Substitutions in a minibinder against a methionine--tRNA ligase

The target is a methionine--tRNA ligase from the Patescibacteria group, possibly a single domain of it: MISYEDFKKVDLKTATIEKAEAVEGSEKLVRLEINVGSEKRQIVAGVIKNYPPETLTGKQIIIVANLEPKKLMGLESQGMLLAVDSPDGPILLTPDKKVEDGAIIK

The starting design is a 90-residue minibinder: SERYDLLSEEEKKELAKELREVHDEFFKEYISVDSPEKIEKLYLKFAKVAKKFGFSEEELEEFREDLFNYFRVVNPDEPDYVKDVVYMLR

Predicted starting complex, target first:
Amino acid sequence: MISYEDFKKVDLKTATIEKAEAVEGSEKLVRLEINVGSEKRQIVAGVIKNYPPETLTGKQIIIVANLEPKKLMGLESQGMLLAVDSPDGPILLTPDKKVEDGAIIK
Amino acid sequence: SERYDLLSEEEKKELAKELREVHDEFFKEYISVDSPEKIEKLYLKFAKVAKKFGFSEEELEEFREDLFNYFRVVNPDEPDYVKDVVYMLR
């Protein structure tokens, strides 16, 4: 079990994918340029099996906004999107209705 | 990596083959890589192969970091992720 104080340490925000492209040399990774409201970021995500890059632009997603940046196959990733880890591959978590970028999630 | 560029084409093929064999053997025993402990075990097996092919400790440490970051966002239960693993060593 975790406390509510522990949960509050995780900064969940909405974002819109503005650009998506396959990562060179990877069978699974997509590089995403996302709008988190007051800023734009790059993240690297493993969703290509169910989401060819051309289908991603314009989609809203949920991210963990306060993860330490990490390098992944030569690219900096400034966060992590949330997806269901299904047997048929990842399924994105999205807002049920359109929302502003950078909206707080409780 | 510098070491990968020094390998012959035959050695590159054998490296990829042995890394795939590690994958195949690992997933006979484990259903998933759902913990840092399992990721470390898998890394150590891949690293043992890479050492046979002459990769340095520095190159292996970079590879370890890549592999840990990779499994944060990728499900490793499909064999085709092994191509990404080979690429991490390039």
């Amino acid at each position: 079990m975790i406390s509510y104080e522990d949960f509050k340490k995780v900064d969940l925000k909405t974002a819109t994918i503005e650009k998506a492209e396959a990562v060179e040399g990877s069978e699974k990774l997509v590089r995403l340029e996302i709008n988190v409201g007051s800023e734009k970021r790059q993240i690297v995500a493993g969703v290509i099996k169910n989401y060819p890059p051309e289908t991603l632009t314009g989609k809203q997603i949920i991210i963990v906004a306060n993860l330490e940046p990490k390098k992944l196959m030569g690219l900096e990733s400034q966060g992590m999107l949330l997806a269901v880890d299904s047997p048929d591959g990842p399924i994105l978590l999205t807002p049920d209705k359109k929302v502003e970028d950078g909206a707080i999630i409780k | 990596s510098e070491r990968y560029d020094l390998l012959s084409e035959e050695e590159k093929k054998e490296l990829a083959k042995e890394l795939r064999e590690v994958h195949d053997e690992f997933f006979k025993e484990y259903i998933s890589v759902d913990s840092p402990e399992k990721i470390e075990k898998l890394y150590l097996k891949f690293a043992k192969v890479a050492k046979k092919f002459g990769f340095s400790e520095e190159e292996l440490e970079e590879f370890r970091e890549d592999l840990f970051n990779y499994f944060r966002v990728v499900n490793p239960d499909e064999p085709d992720y092994v191509k990404d693993v080979v690429y991490m060593l390039r």

The site includes a target loop from G25 to L29, a stretch from K70 to M73, and residues G46 and D85. It combines hydrophobic side chains with several lysines and accessible backbone groups. The binder meets it with helix 4, helix 5 and the loop between them. All structures and binding effects here are computed, reflecting a structure prediction model's judgment of the interface rather than any measurement.

The first round changes K to E at position 48 and is predicted to be neutral. Neither side chain at this helix 3 position keeps steady contact with the target, which probably explains why the charge reversal matters so little. The starting design stays.

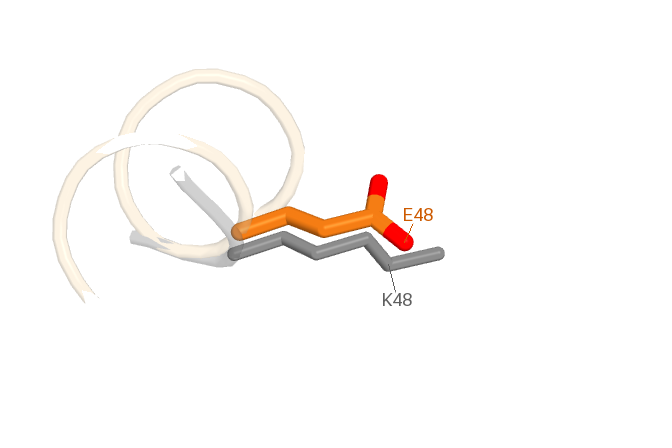
K to E at position 48, with no target residue close enough to draw; close-ups show old side chains in gray, new ones in orange and target residues in blue. In every panel, a dashed line is a polar contact in that particular model; the text counts only contacts that most of the models share.

Next come R to H at position 72, V to A at position 73 and D to N at position 80, and predicted affinity is far lower. In helix 4, R72 sits near the like charge of target K70, and V73 makes a backbone hydrogen bond with target G46. Loop residue D80 forms a salt bridge with target K28. The variant cannot be placed reliably, and no single substitution can be blamed.

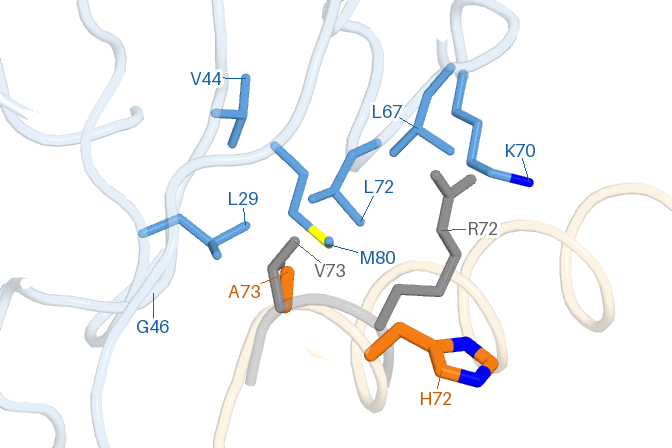
R to H at position 72 and V to A at position 73, with target G46, K70 and L72.

The third round combines D to Q at position 66, V to Q at position 74 and E to W at position 78, for a large predicted loss. Originally, D66 in helix 4 hydrogen bonds to the backbone of target M73. In the loop, V74 rests on target K28 and L29, while E78 only grazes the target. A polar glutamine may suit V74's surroundings poorly, but the variant has no dependable pose to examine.

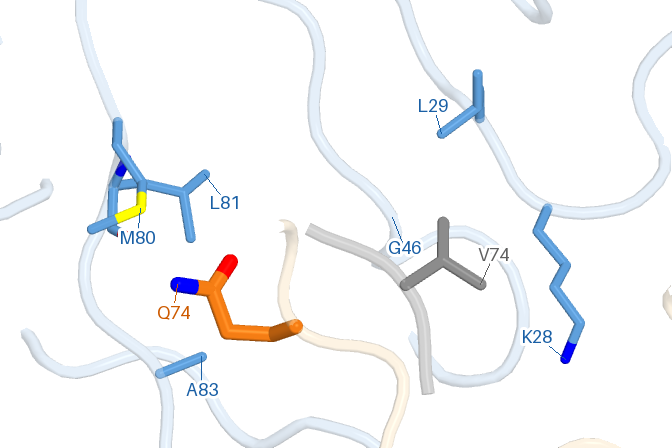
V to Q at position 74, overlaid on the earlier pose, with target K28 and L29.

With N to F at position 75, E to Q at position 78 and D to S at position 80, the binder is much less likely to bind, by the model. Phenylalanine cannot replace the hydrogen bond from N75 to target D85, and the loop also gives up two negative charges near target K28. Either could contribute, and the resulting placement is uncertain.

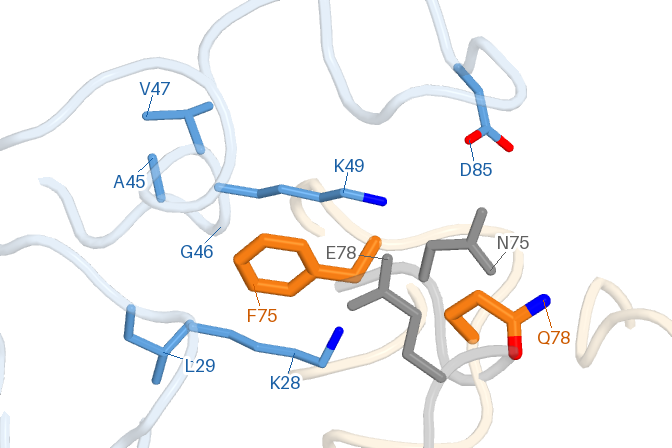
N to F at position 75 and E to Q at position 78, overlaid on the earlier pose, with target K28, K49 and D85.

Changing D to M at position 66, E to T at position 78 and D to Q at position 84 is predicted to be strongly deleterious. In helix 5, D84 hydrogen bonds to target S26 and the backbone of E27, a job that suits a short carboxylate. Its loss is a plausible cause, though D66's hydrogen bond is also at stake and no convincing pose emerges.

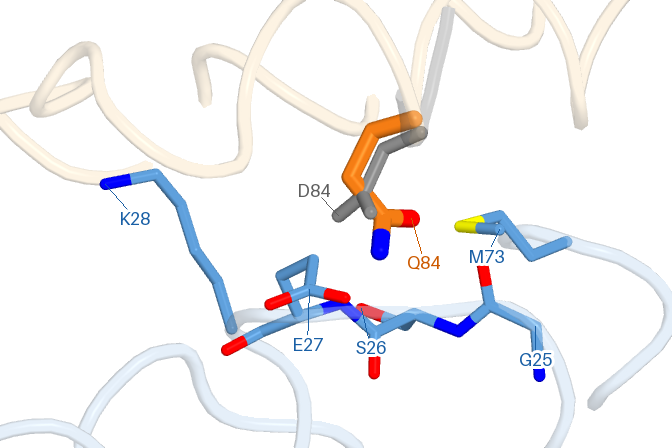
D to Q at position 84, overlaid on the earlier pose, with target S26, E27 and M73.

A single substitution, Y to Q at position 70, is predicted to bind far worse. The helix 4 tyrosine lies against target L29, L72 and M73, and without it the model finds no reliable arrangement. Glutamine presumably lacks the broad nonpolar surface this patch needs.

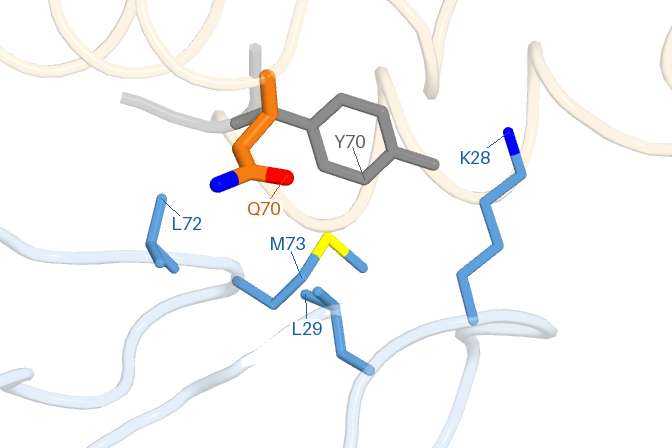
Y to Q at position 70, with target L29, L72 and M73.

The seventh round changes K to Y at position 83 and brings a predicted gain. Both helix 5 side chains lean on target E27, and the hydrogen bond from binder D66 to target M73 drops out, so the contacts offer no clear explanation. A flat ring may simply cover this surface better than a flexible lysine. Y83 is carried forward.

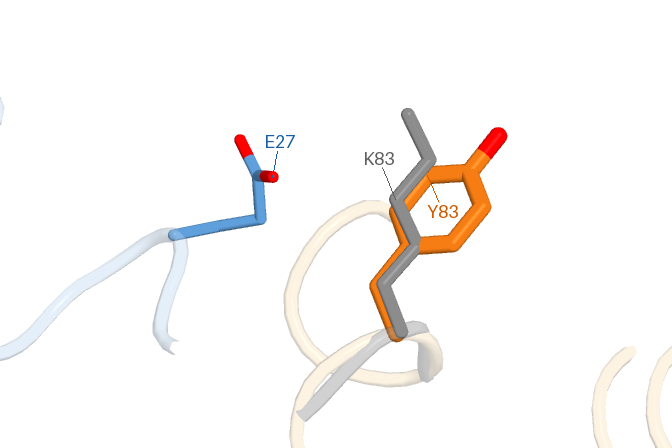
K to Y at position 83, with target E27.

Predicted affinity is lower for D to N at position 80, now made alone. The salt bridge to target K28 dwindles to a glancing contact. Binder E78 pairs with K28 instead, while D77 loses its bridge to target K49. Although D66 regains its hydrogen bond and Y87 reaches target E24, the loop seems to fare worse with one less acid beside these lysines.

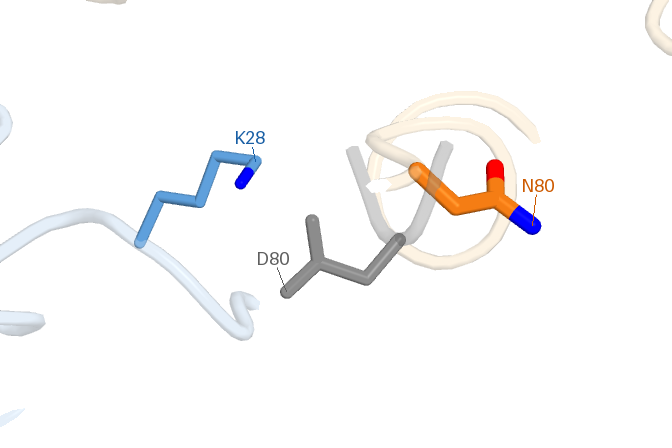
D to N at position 80, with target K28.

Replacing D with P at position 77 gives a large predicted loss. The loop aspartate's salt bridge to target K49 disappears, and proline makes no lasting contact. A new bridge from binder E78 to target K28 does not compensate. Proline may also restrict the loop's shape.

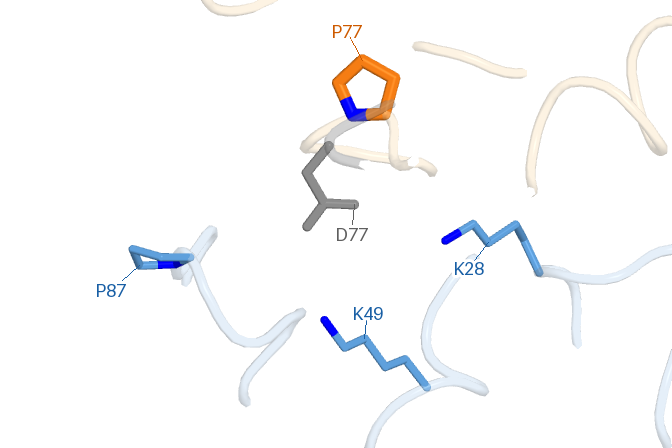
D to P at position 77, with target K28, K49 and P87.

The tenth round makes P to S at position 76, D to K at position 77 and Y to F at position 87, and is predicted to bind better. P76 had no stable contact, whereas S76 hydrogen bonds to target D85 through both backbone and side chain, which proline cannot do. K77 trades the K49 bridge for a hydrogen bond to the backbone of target D85 and packing along D85, S86 and P87. In helix 5, F87 keeps the tyrosine's contacts with target G25 and M73.

Binder N75 gains a hydrogen bond to the backbone of target S86, the bonds from binder D66 and V73 return, and D80 loses its bridge to target K28. The new network around D85 is a likely explanation, but the substitutions cannot be credited separately. All three join the best design so far.

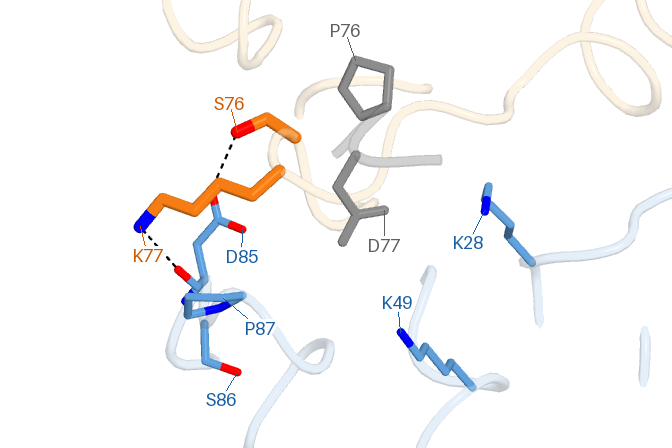
P to S at position 76 and D to K at position 77, with target K49, D85, S86 and P87.

With Y to D at position 70, predicted affinity is much lower. The ring that covered target L29 and L72 is gone, and the pose becomes unreliable. As with glutamine, a smaller polar side chain appears unable to serve this hydrophobic patch.

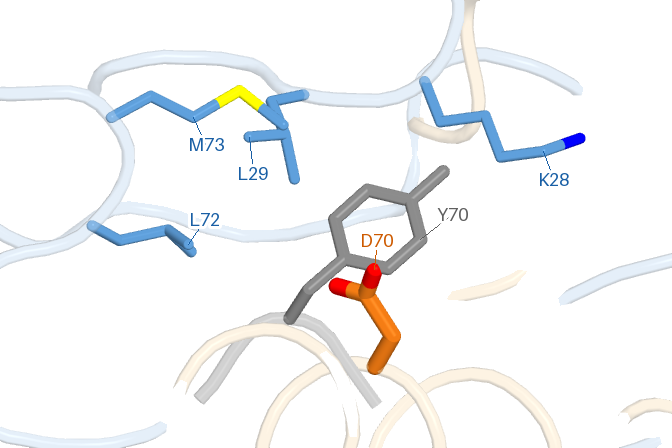
Y to D at position 70, overlaid on the earlier pose, with target L29, L72 and M73.

Changing I to G at position 31 is predicted to be beneficial. Neither residue at this loop position steadily touches the target, so any effect is presumably indirect. Elsewhere, the backbone of binder P79 gains a hydrogen bond to target K28, while E78 loses a bridge to target K49 and Y81 leaves K28. These shifts do not clearly explain the result. G31 is kept.

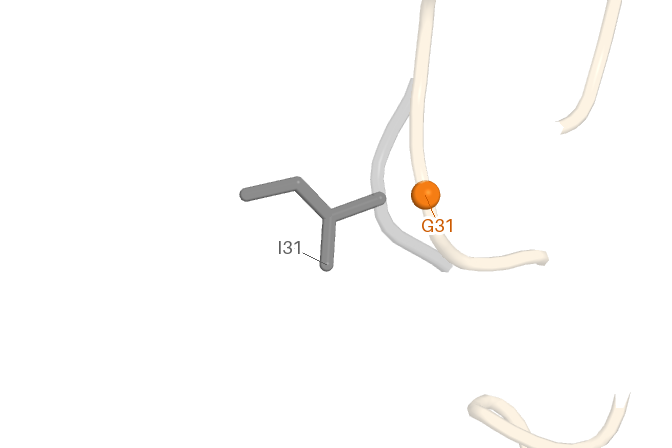
I to G at position 31, with no target residue close enough to draw.

The model rates Y to A at position 83 as less likely to bind. By now the tyrosine spans target G25, S26 and E27, whereas alanine reaches only E27, and binder M88 loses contact with target M73. The lost coverage seems to outweigh new contacts from binder N75 to target G89 and P90, and from E78 to target K28.

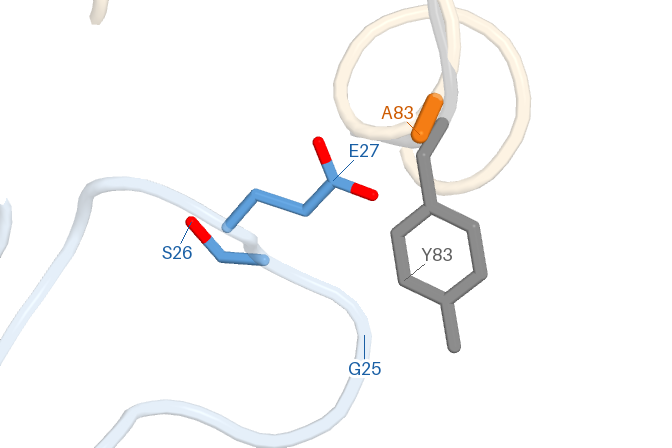
Y to A at position 83, with target G25, S26 and E27.

Together, V to H at position 73, N to R at position 75 and S to K at position 76 are predicted to bind much worse. V73 was bonded to target G46, and N75 and S76 both to target D85. Positive charges near an aspartate sound attractive, but long side chains may not fit where short ones bond so closely. With no trustworthy pose, the cause stays open.

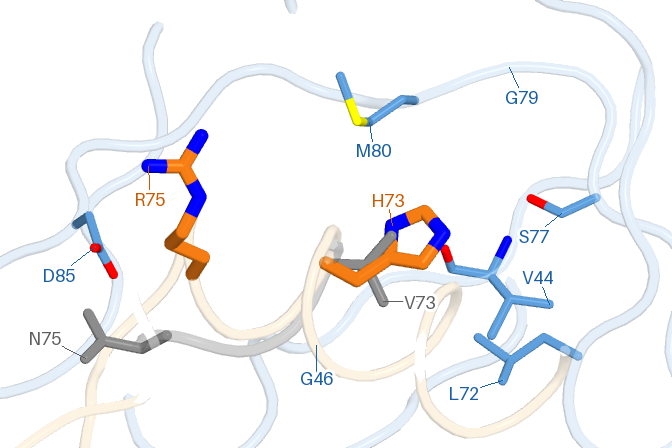
V to H at position 73 and N to R at position 75, overlaid on the earlier pose, with target V44, G46 and D85.

The fifteenth round, Y to L at position 83, produces a large predicted loss. Like alanine and lysine, leucine touches only target E27. The binder also loses contacts from P79 to target K28, F87 to target E24 and M88 to target M73. Hydrophobicity alone seems insufficient here, and the ring's shape probably matters.

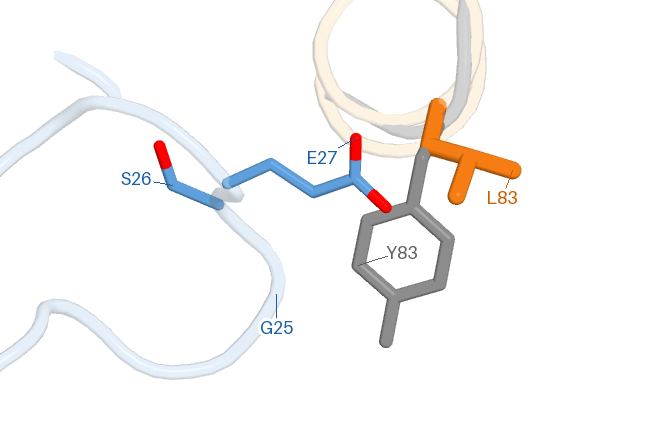
Y to L at position 83, with target G25, S26 and E27.

Putting L in place of E at position 78 is predicted to be deleterious. Glutamate bridges to target K28 and lies against K49. Leucine keeps the K49 contact and adds packing on target G89 and a backbone hydrogen bond to K28, while binder N75 stops packing on target D85. The missing charge is a likely cause between two lysines.

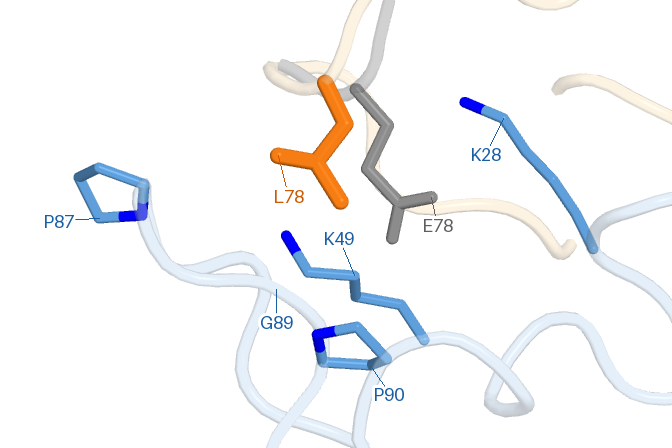
E to L at position 78, with target K28, K49 and G89.

For D to E at position 80, predicted affinity is far lower. Both acids only brush the target. Binder N75 loses packing on target D85 and Y83 on target S26, although E78 gains a bridge to target K49 and D84 moves off target E27's like charge and onto M73. The contacts hardly explain so large a drop; aspartate's length may help shape the loop.

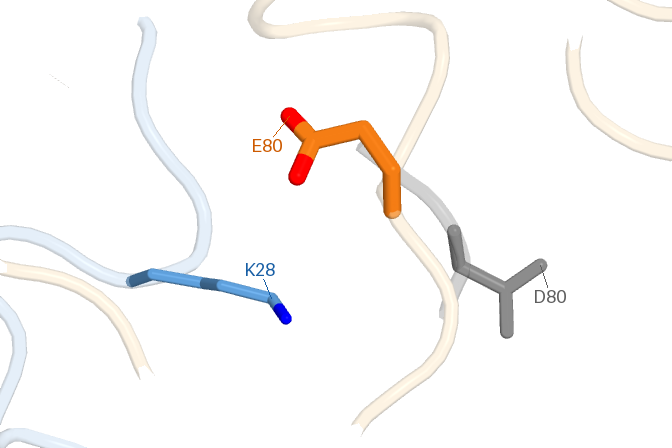
D to E at position 80, with the old binder overlaid on the new pose and target K28 shown.

The best design overall comes from round twelve and carries G31, S76, K77, Y83 and F87. It has a confidently modelled interface and is predicted to bind far better than the start: SERYDLLSEEEKKELAKELREVHDEFFKEYGSVDSPEKIEKLYLKFAKVAKKFGFSEEELEEFREDLFNYFRVVNSKEPDYVYDVVFMLR

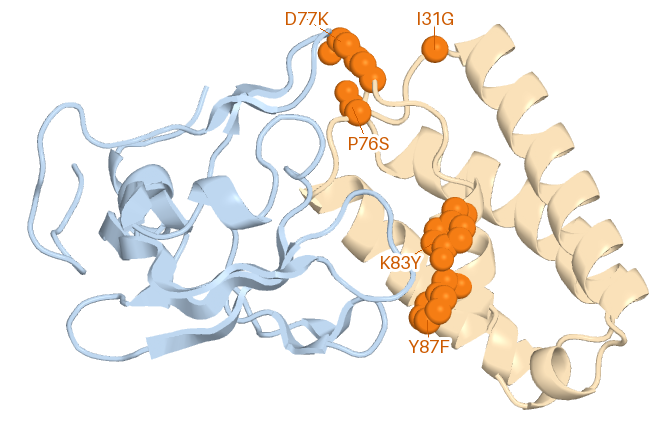
The final complex, with the target pale blue, the binder pale orange and side chains that differ from the start as orange spheres.

The predictions favor aromatic rings at two binder positions: 70, over target L29, L72 and M73, and 83, along target G25 to E27. They disfavor small polar replacements at 70 and alanine or leucine at 83. F87 and M88 add nonpolar cover on target M73. In the binder's loop, the favored arrangement has short hydrogen-bonding residues at 75 and 76 facing target D85, lysine rather than proline at 77, glutamate at 78 for target K28, and aspartate at 80, where neither asparagine nor glutamate does as well.

Binder D66, N69, V73 and D84 supply hydrogen bonds to the target's backbone, though none was changed alone, and G31 is favored for reasons that remain unclear. Overall, the predictions favor flat rings on this target's exposed surfaces and short polar groups at its hydrogen-bonding sites, and they argue against removing the acids at binder positions 78 and 80.